The surface that this binder covers on Cmr5, a CRISPR type III-B module-associated protein from Caldicellulosiruptor, is mostly helical. It combines a patch of nonpolar side chains with asparagines, a threonine and several positively charged residues. The binder is a helical minibinder of 87 residues. All structures and changes in binding described here are computed predictions, not laboratory measurements.

Target sequence: MNIKSIEQEMAQFCFNEISSYKIKLDKSDELLKFKSDIRRLPAMITNNGLLATLVFFKKSNENVYNIINGWFSNKLQNIDLIEYLTKENYEDLLFKTSEVLKLANWLKRIVEVEIKDVKTTEE

Starting binder: NVILSPKEKMILQAVKNAKGIIEKFADDEDDKDLFDTEESVKTNDELIDLIQSGKLTLEIAKEQLEKNKDNKLISAFITVIIMVLKN

Structure prediction before any mutation:
């Protein structure tokens, strides 16, 4: 079996999650909000930091939060990411921020391709 | 000029950054019923002052949580502060 890089695993994860939510959110308003929120996720992390961004999306769009939290599920044995970052591993925040930013950039790239704006790009 | 632990500095920065999010989304109709913008900014500023002065205790944070329980965004941030203070 070929050893995948973490970037390849991340890209596959993001594609699978976007594809799943595209089907799950088959209402135009929820799907468009999901795309919009994913598109601004990298900038929000960069400008406002990971923890504040996670707290915001946990309340504003839990679908976005659940993707990010899901990337860490096996590694953190299903411990909630916000809870994890506030407990014993607060020095890990810098490493998690870099990793989530890479994840967010993959998510943004994929939603631009996979979810089209119906209002502005009608065929 | 209170000396804060690295974790307290992290939380202070997160609360300061929350103000930028609150103000940015005040104009977003999709999120406008998550919180009262003026009340949220005021509460956020009070939390910042308490953290910077070293006066934010677990008891005060719990009082702030109860006071703001109907504001979904600010109560989420106070819950995080409480998690940090319990450690």
């Amino acid at each position: 079996m070929n050893i995948k890089s973490i970037e390849q695993e991340m890209a596959q994860f993001c594609f699978n999650e976007i594809s799943s939510y595209k089907i799950k959110l088959d209402k135009s308003d929820e799907l468009l909000k999901f795309k919009s929120d994913i598109r601004r996720l990298p900038a929000m992390i960069t400008n406002n930091g990971l923890l504040a961004t996670l707290v915001f999306f946990k309340k504003s769009n839990e679908n976005v939060y659940n993707i990010i939290n899901g990337w860490f599920s096996n590694k953190l044995q299903n411990i909630d990411l916000i809870e994890y970052l506030t407990k014993e591993n607060y020095e890990d925040l810098l490493f998690k921020t870099s990793e989530v930013l890479k994840l967010a950039n993959w998510l943004k790239r994929i939603v631009e391709v996979e979810i089209k704006d119906v209002k502005t790009t009608e065929e | 000029n209170v000396i804060l632990s690295p974790k307290e500095k992290m939380i202070l920065q997160a609360v300061k950054n929350a103000k930028g999010i609150i103000e940015k989304f005040a104009d977003d109709e999709d999120d406008k019923d998550l919180f009262d913008t003026e009340e949220s900014v005021k509460t956020n500023d009070e939390l910042i002052d308490l953290i910077q002065s070293g006066k934010l205790t677990l008891e005060i944070a719990k009082e702030q949580l109860e006071k703001n329980k109907d504001n979904k965004l600010i109560s989420a941030f106070i819950t995080v502060i409480i998690m940090v203070l319990k450690n």

At the start, the binder's helix 1 runs from target Y90 past L51 and N48 to R40. Helix 2 meets target K33 and S60, and helix 5 lies against target V55, F56, K59 and T86. Each step mutates the template, meaning the best design so far, and is compared with it.

The first step is F77L, in helix 5, where the phenylalanine rests against target A52 and V55. Predicted binding hardly changes, and the template stays. Leucine keeps the contact with V55 and loses A52, while binder K72 and V80 pick up target K59 and T86, respectively. An aromatic ring seems dispensable here.

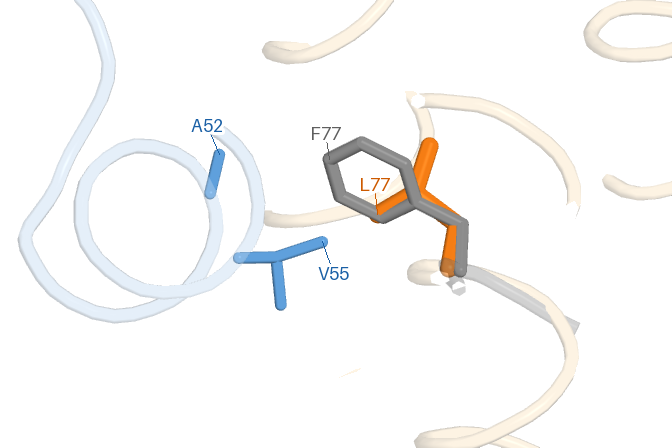
F77L beside target A52 and V55, with the old side chain in gray, the new one in orange and target residues in blue. Here and below, any dashes link polar atoms that lie close in one sampled model; some don't hold up in repeat predictions, and the text doesn't count them.

F77I replaces the same ring over target A52 and V55 with leucine's isomer. This mutation is expected to hurt, and it is dropped. The variant has no reliable placement on the target, so its contacts are unknown. Since leucine is tolerated, shape is a likelier cause than size: isoleucine branches next to the backbone and has fewer comfortable orientations in a helix.

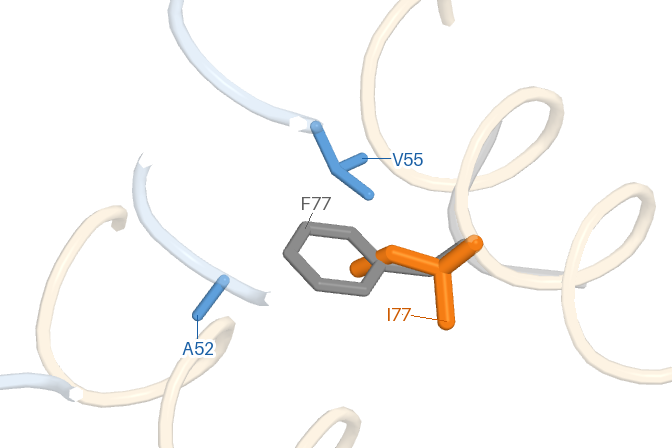
F77I with target A52 and V55.

F25L+A76F changes two helices. Binder F25, in helix 1, lies on target R40 and M44, and A76, in helix 5, touches target K59. Together the mutations are expected to hurt, and neither is kept. The modelled complex is uncertain. Leucine may cover too little, or the new ring may crowd K59, but the two effects cannot be separated.

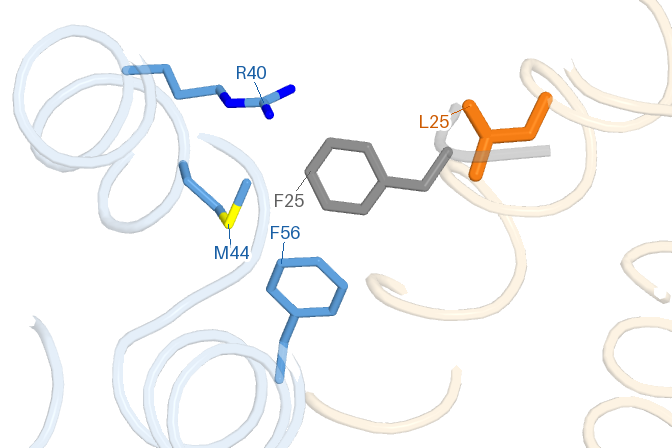
F25L, overlaid on the template's pose, with target R40, M44 and F56.

Near the beginning of helix 1, M10V shortens a methionine that reaches target Y90 and L93. The change is expected to hurt, so methionine stays. No dependable pose emerges, but valine plausibly lacks the reach, and it is also a poorer helix former.

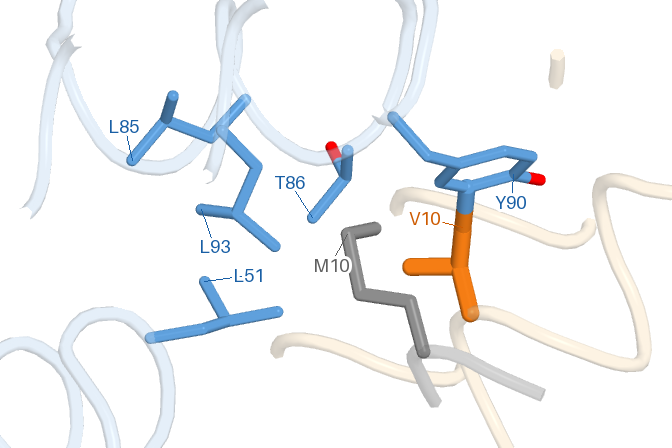
M10V among target L51, L85, T86, Y90 and L93.

Binder N17, also in helix 1, sits against target N48 and hydrogen-bonds to its backbone. N17D is expected to hurt and is set aside. How this variant would sit is unclear. Aspartate has nearly the shape of asparagine, but its charged side chain cannot donate a hydrogen bond and is costly to bury, either of which could account for the result.

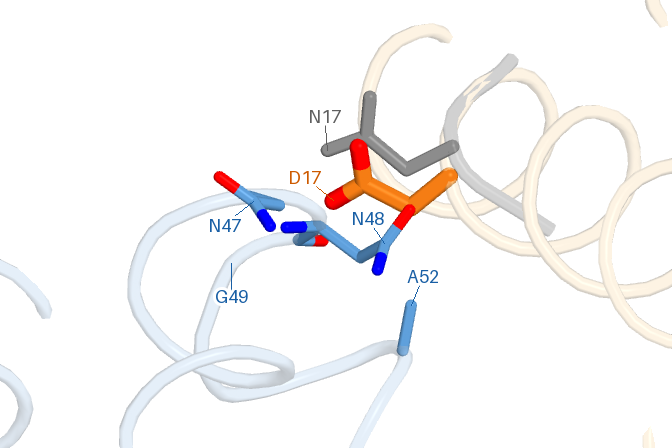
N17D, overlaid on the template's pose, with target N47, N48, G49 and A52.

K24Y replaces a helix 1 lysine that makes no consistent contact with the target. It is expected to help greatly, and the variant becomes the template. The tyrosine only grazes target R40, while binder M83 gains a contact with target T86. These modest contacts hardly explain so large an effect. One possibility is that removing a positive charge near R40 relieves repulsion.

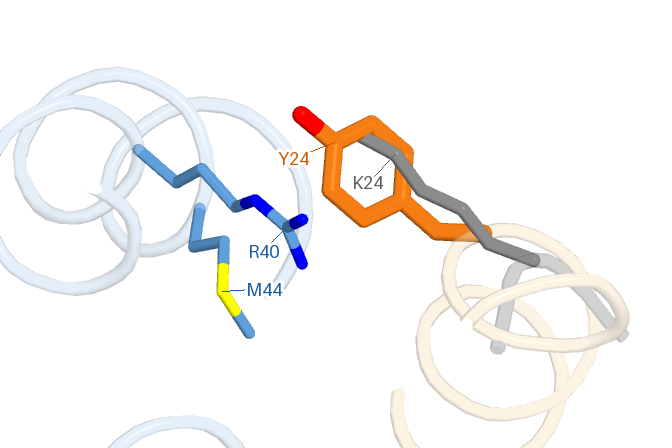
K24Y near target R40 and M44.

In helix 5, K72E reverses the charge of a residue that just brushes target K59. The mutation is expected to hurt badly, and lysine is retained. Glutamate might seem a natural partner for K59, yet it touches that residue just as lightly and forms no salt bridge. The contacts leave this outcome unexplained.

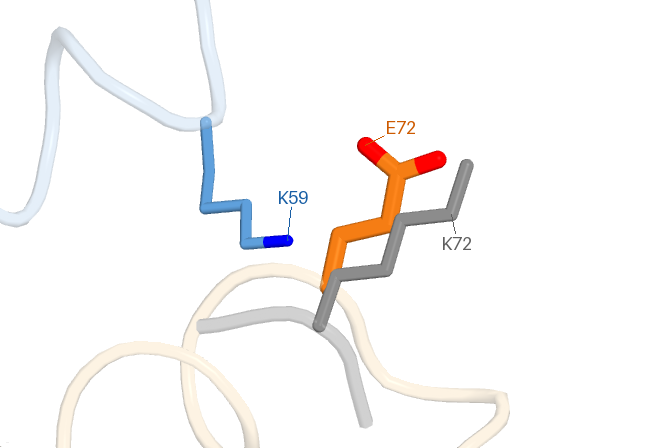
K72E next to target K59.

The next step, A18E, alters a helix 1 alanine in slight contact with target A52. It is expected to hurt a great deal and is discarded. The binder can no longer be placed with confidence. A long, charged side chain probably finds neither room nor enough water so close to the nonpolar patch.

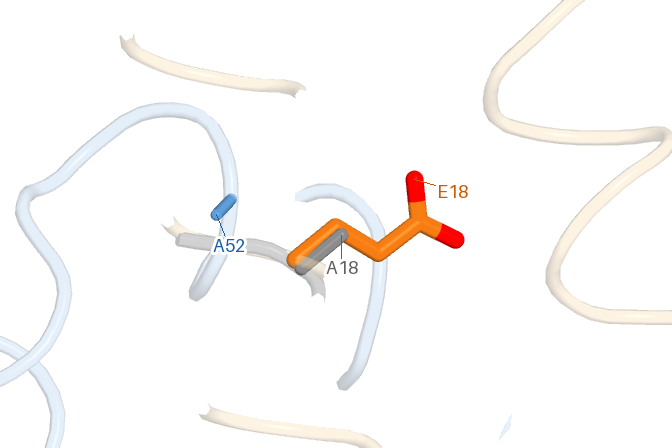
A18E with target A52.

One helical turn away, binder A14 lightly touches target L51 and A52 in the current template. A14F is expected to help substantially, and it joins K24Y in the template. The ring settles against target L51, A52 and V55, and binder V80 now meets L51 as well. Phenylalanine likely fills space that alanine leaves empty, shielding these nonpolar side chains from water.

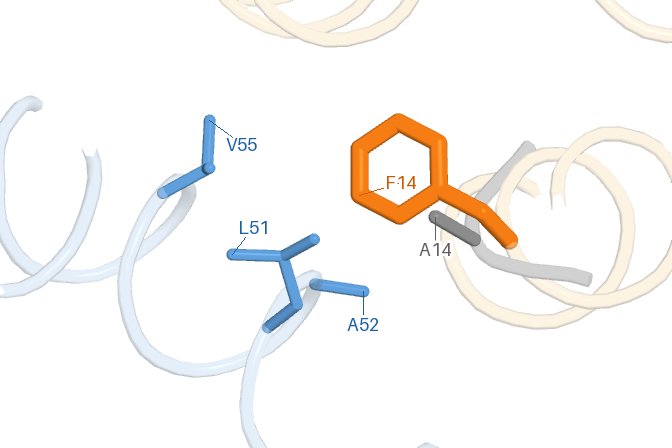
A14F with target L51, A52 and V55.

F14M+L73P exchanges that ring on target L51, A52 and V55, along with a helix 5 leucine that lies on target F56 and K59. The pair is expected to hurt severely, so the template stands. M14 loses V55, and P73 loses K59. Among other shifts, binder D31 leaves target K33 and S60 for R40. Proline lacks a backbone amide hydrogen and may distort helix 5, while methionine covers less of the patch, but neither can be blamed alone.

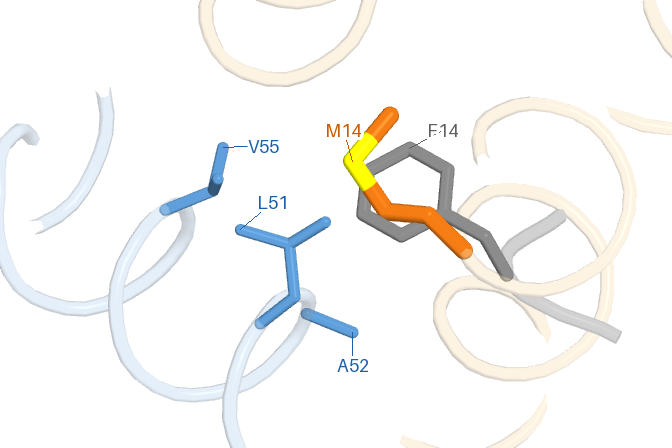
F14M beside target L51, A52 and V55.

Y24Q returns to the helix 1 tyrosine, which by now rests on target R40. Little difference in binding is expected, and tyrosine stays. Glutamine makes only glancing contact with target M44 and N48. Because two quite different neutral residues serve about equally, the earlier gain may owe more to losing lysine than to adding a ring.

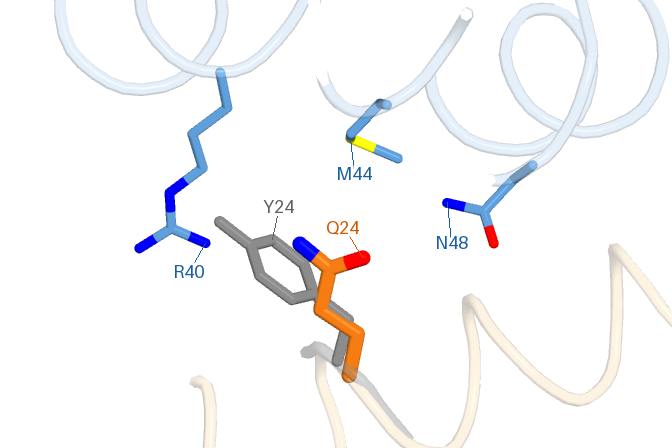
Y24Q with target R40, M44 and N48.

In helix 2, L34Y enlarges a leucine that lies against target K59 and S60. This step is expected to hurt and is not carried forward. Tyrosine keeps K59 and hydrogen-bonds to its backbone, but gives up S60. Binder D31 also loses its hydrogen bond to S60, and binder D30 its contact with target K33. The larger ring may displace helix 2, costing more than the new bond returns.

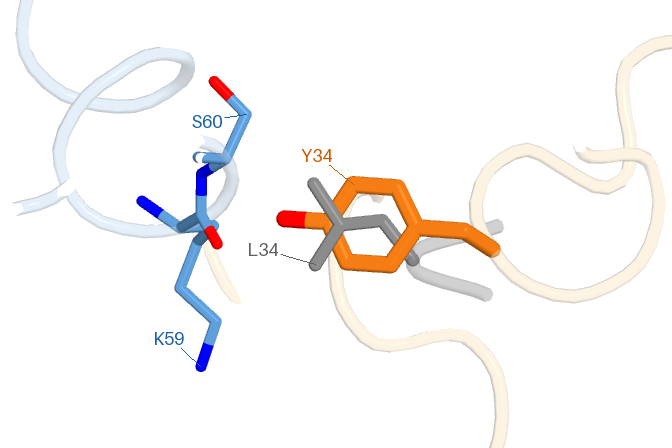
L34Y beside target K59 and S60.

N87L changes the binder's C-terminal residue, which in this template touches target K87 and hydrogen-bonds to the backbone of target T86. Leucine here is expected to hurt, so asparagine remains. The contact with K87 survives, but the hydrogen bond disappears. That loss is the likely cause, since a hydrocarbon side chain cannot stand in for an amide.

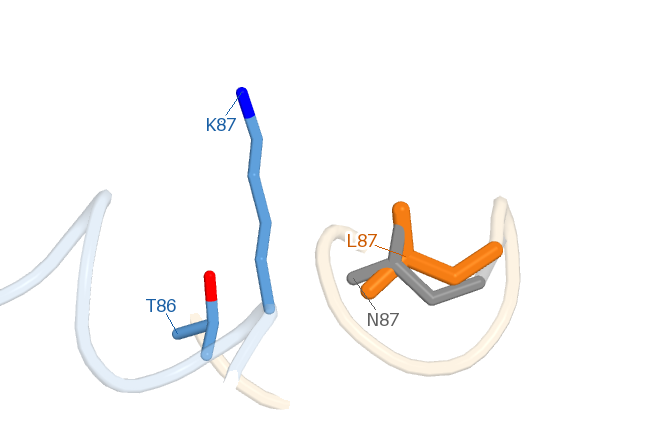
Binder N87L with target T86 and K87.

D31L+V84M acts on separate parts of the interface. Binder D31, in helix 2, forms a salt bridge with target K33 and a hydrogen bond with target S60, while V84, in helix 5, touches target T86. The combination is expected to help, and both mutations enter the template. L31 trades its polar partners for target F56, M84 stays on T86, and binder M10 gains target N89. Binder D28 loses its salt bridge to target R40, and binder D30 its contact with K33. Added nonpolar burial may outweigh salt bridges that must compete with water, though each mutation's share is unknown.

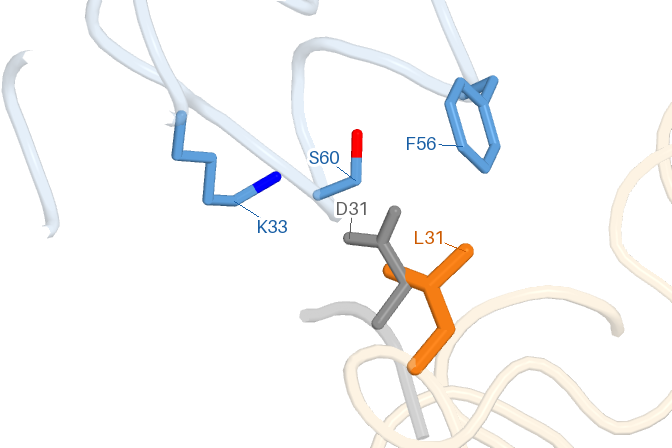
D31L with target K33, F56 and S60.

V80A trims a helix 5 valine that contacts target L51. The predicted effect is about neutral, and the template is unchanged. Alanine only skims target V55 and T86, and binder M10 loses target N89 and Y90. Valine may matter little because binder F14 also covers L51.

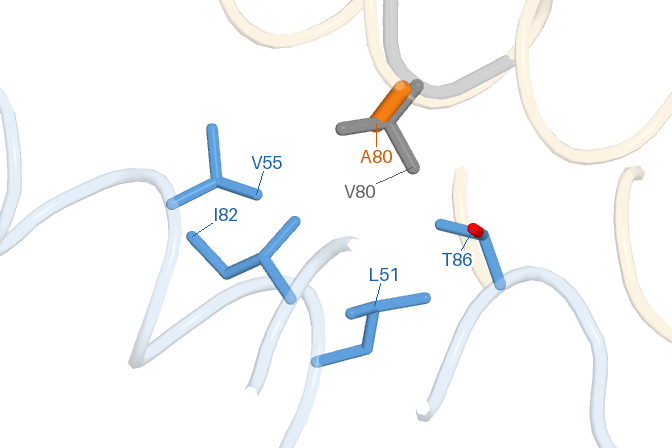
V80A among target L51, V55, I82 and T86.

I21V removes one carbon from a helix 1 residue that touches target M44, N48, A52 and F56. It is expected neither to help nor to hurt, and isoleucine is kept. Valine loses A52 but holds the other three partners, which appears to be enough.

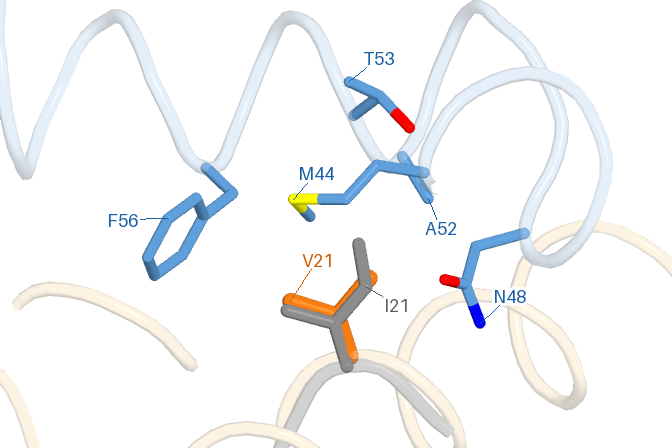
I21V among target M44, N48, A52, T53 and F56.

The best design of the series is A14F+K24Y+D31L+V84M. It is predicted to bind far better than the start, and its interface is modelled with confidence.

Final binder: NVILSPKEKMILQFVKNAKGIIEYFADDEDLKDLFDTEESVKTNDELIDLIQSGKLTLEIAKEQLEKNKDNKLISAFITVIIMMLKN

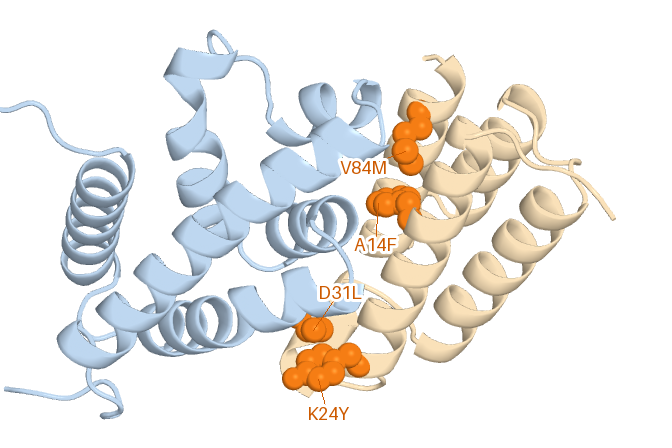
The final complex, with the target in pale blue, the binder in pale orange and the side chains that differ from the start as orange spheres.

Against this face of Cmr5, the predictions favor nonpolar coverage of target L51, A52, V55 and F56. The clearest preference is for a large hydrophobic side chain, phenylalanine, at binder position 14. Around it, position 21 accepts isoleucine or valine, 77 phenylalanine or leucine, and 80 valine or alanine. Binder F25, L31 and L73 gather around target F56, and M84 covers target T86, although the evidence for these four comes only from paired mutations.

Beyond that patch, the predictions favor a long methionine at binder position 10, leucine at 34, an uncharged residue at 24 near target R40, and asparagines at 17 and 87, whose amides can bond to the target's backbone. They disfavor acidic residues at binder positions 17, 18 and 72, the beta-branched valine at 10 and isoleucine at 77, tyrosine at 34, leucine at 87 and, probably, proline within helix 5.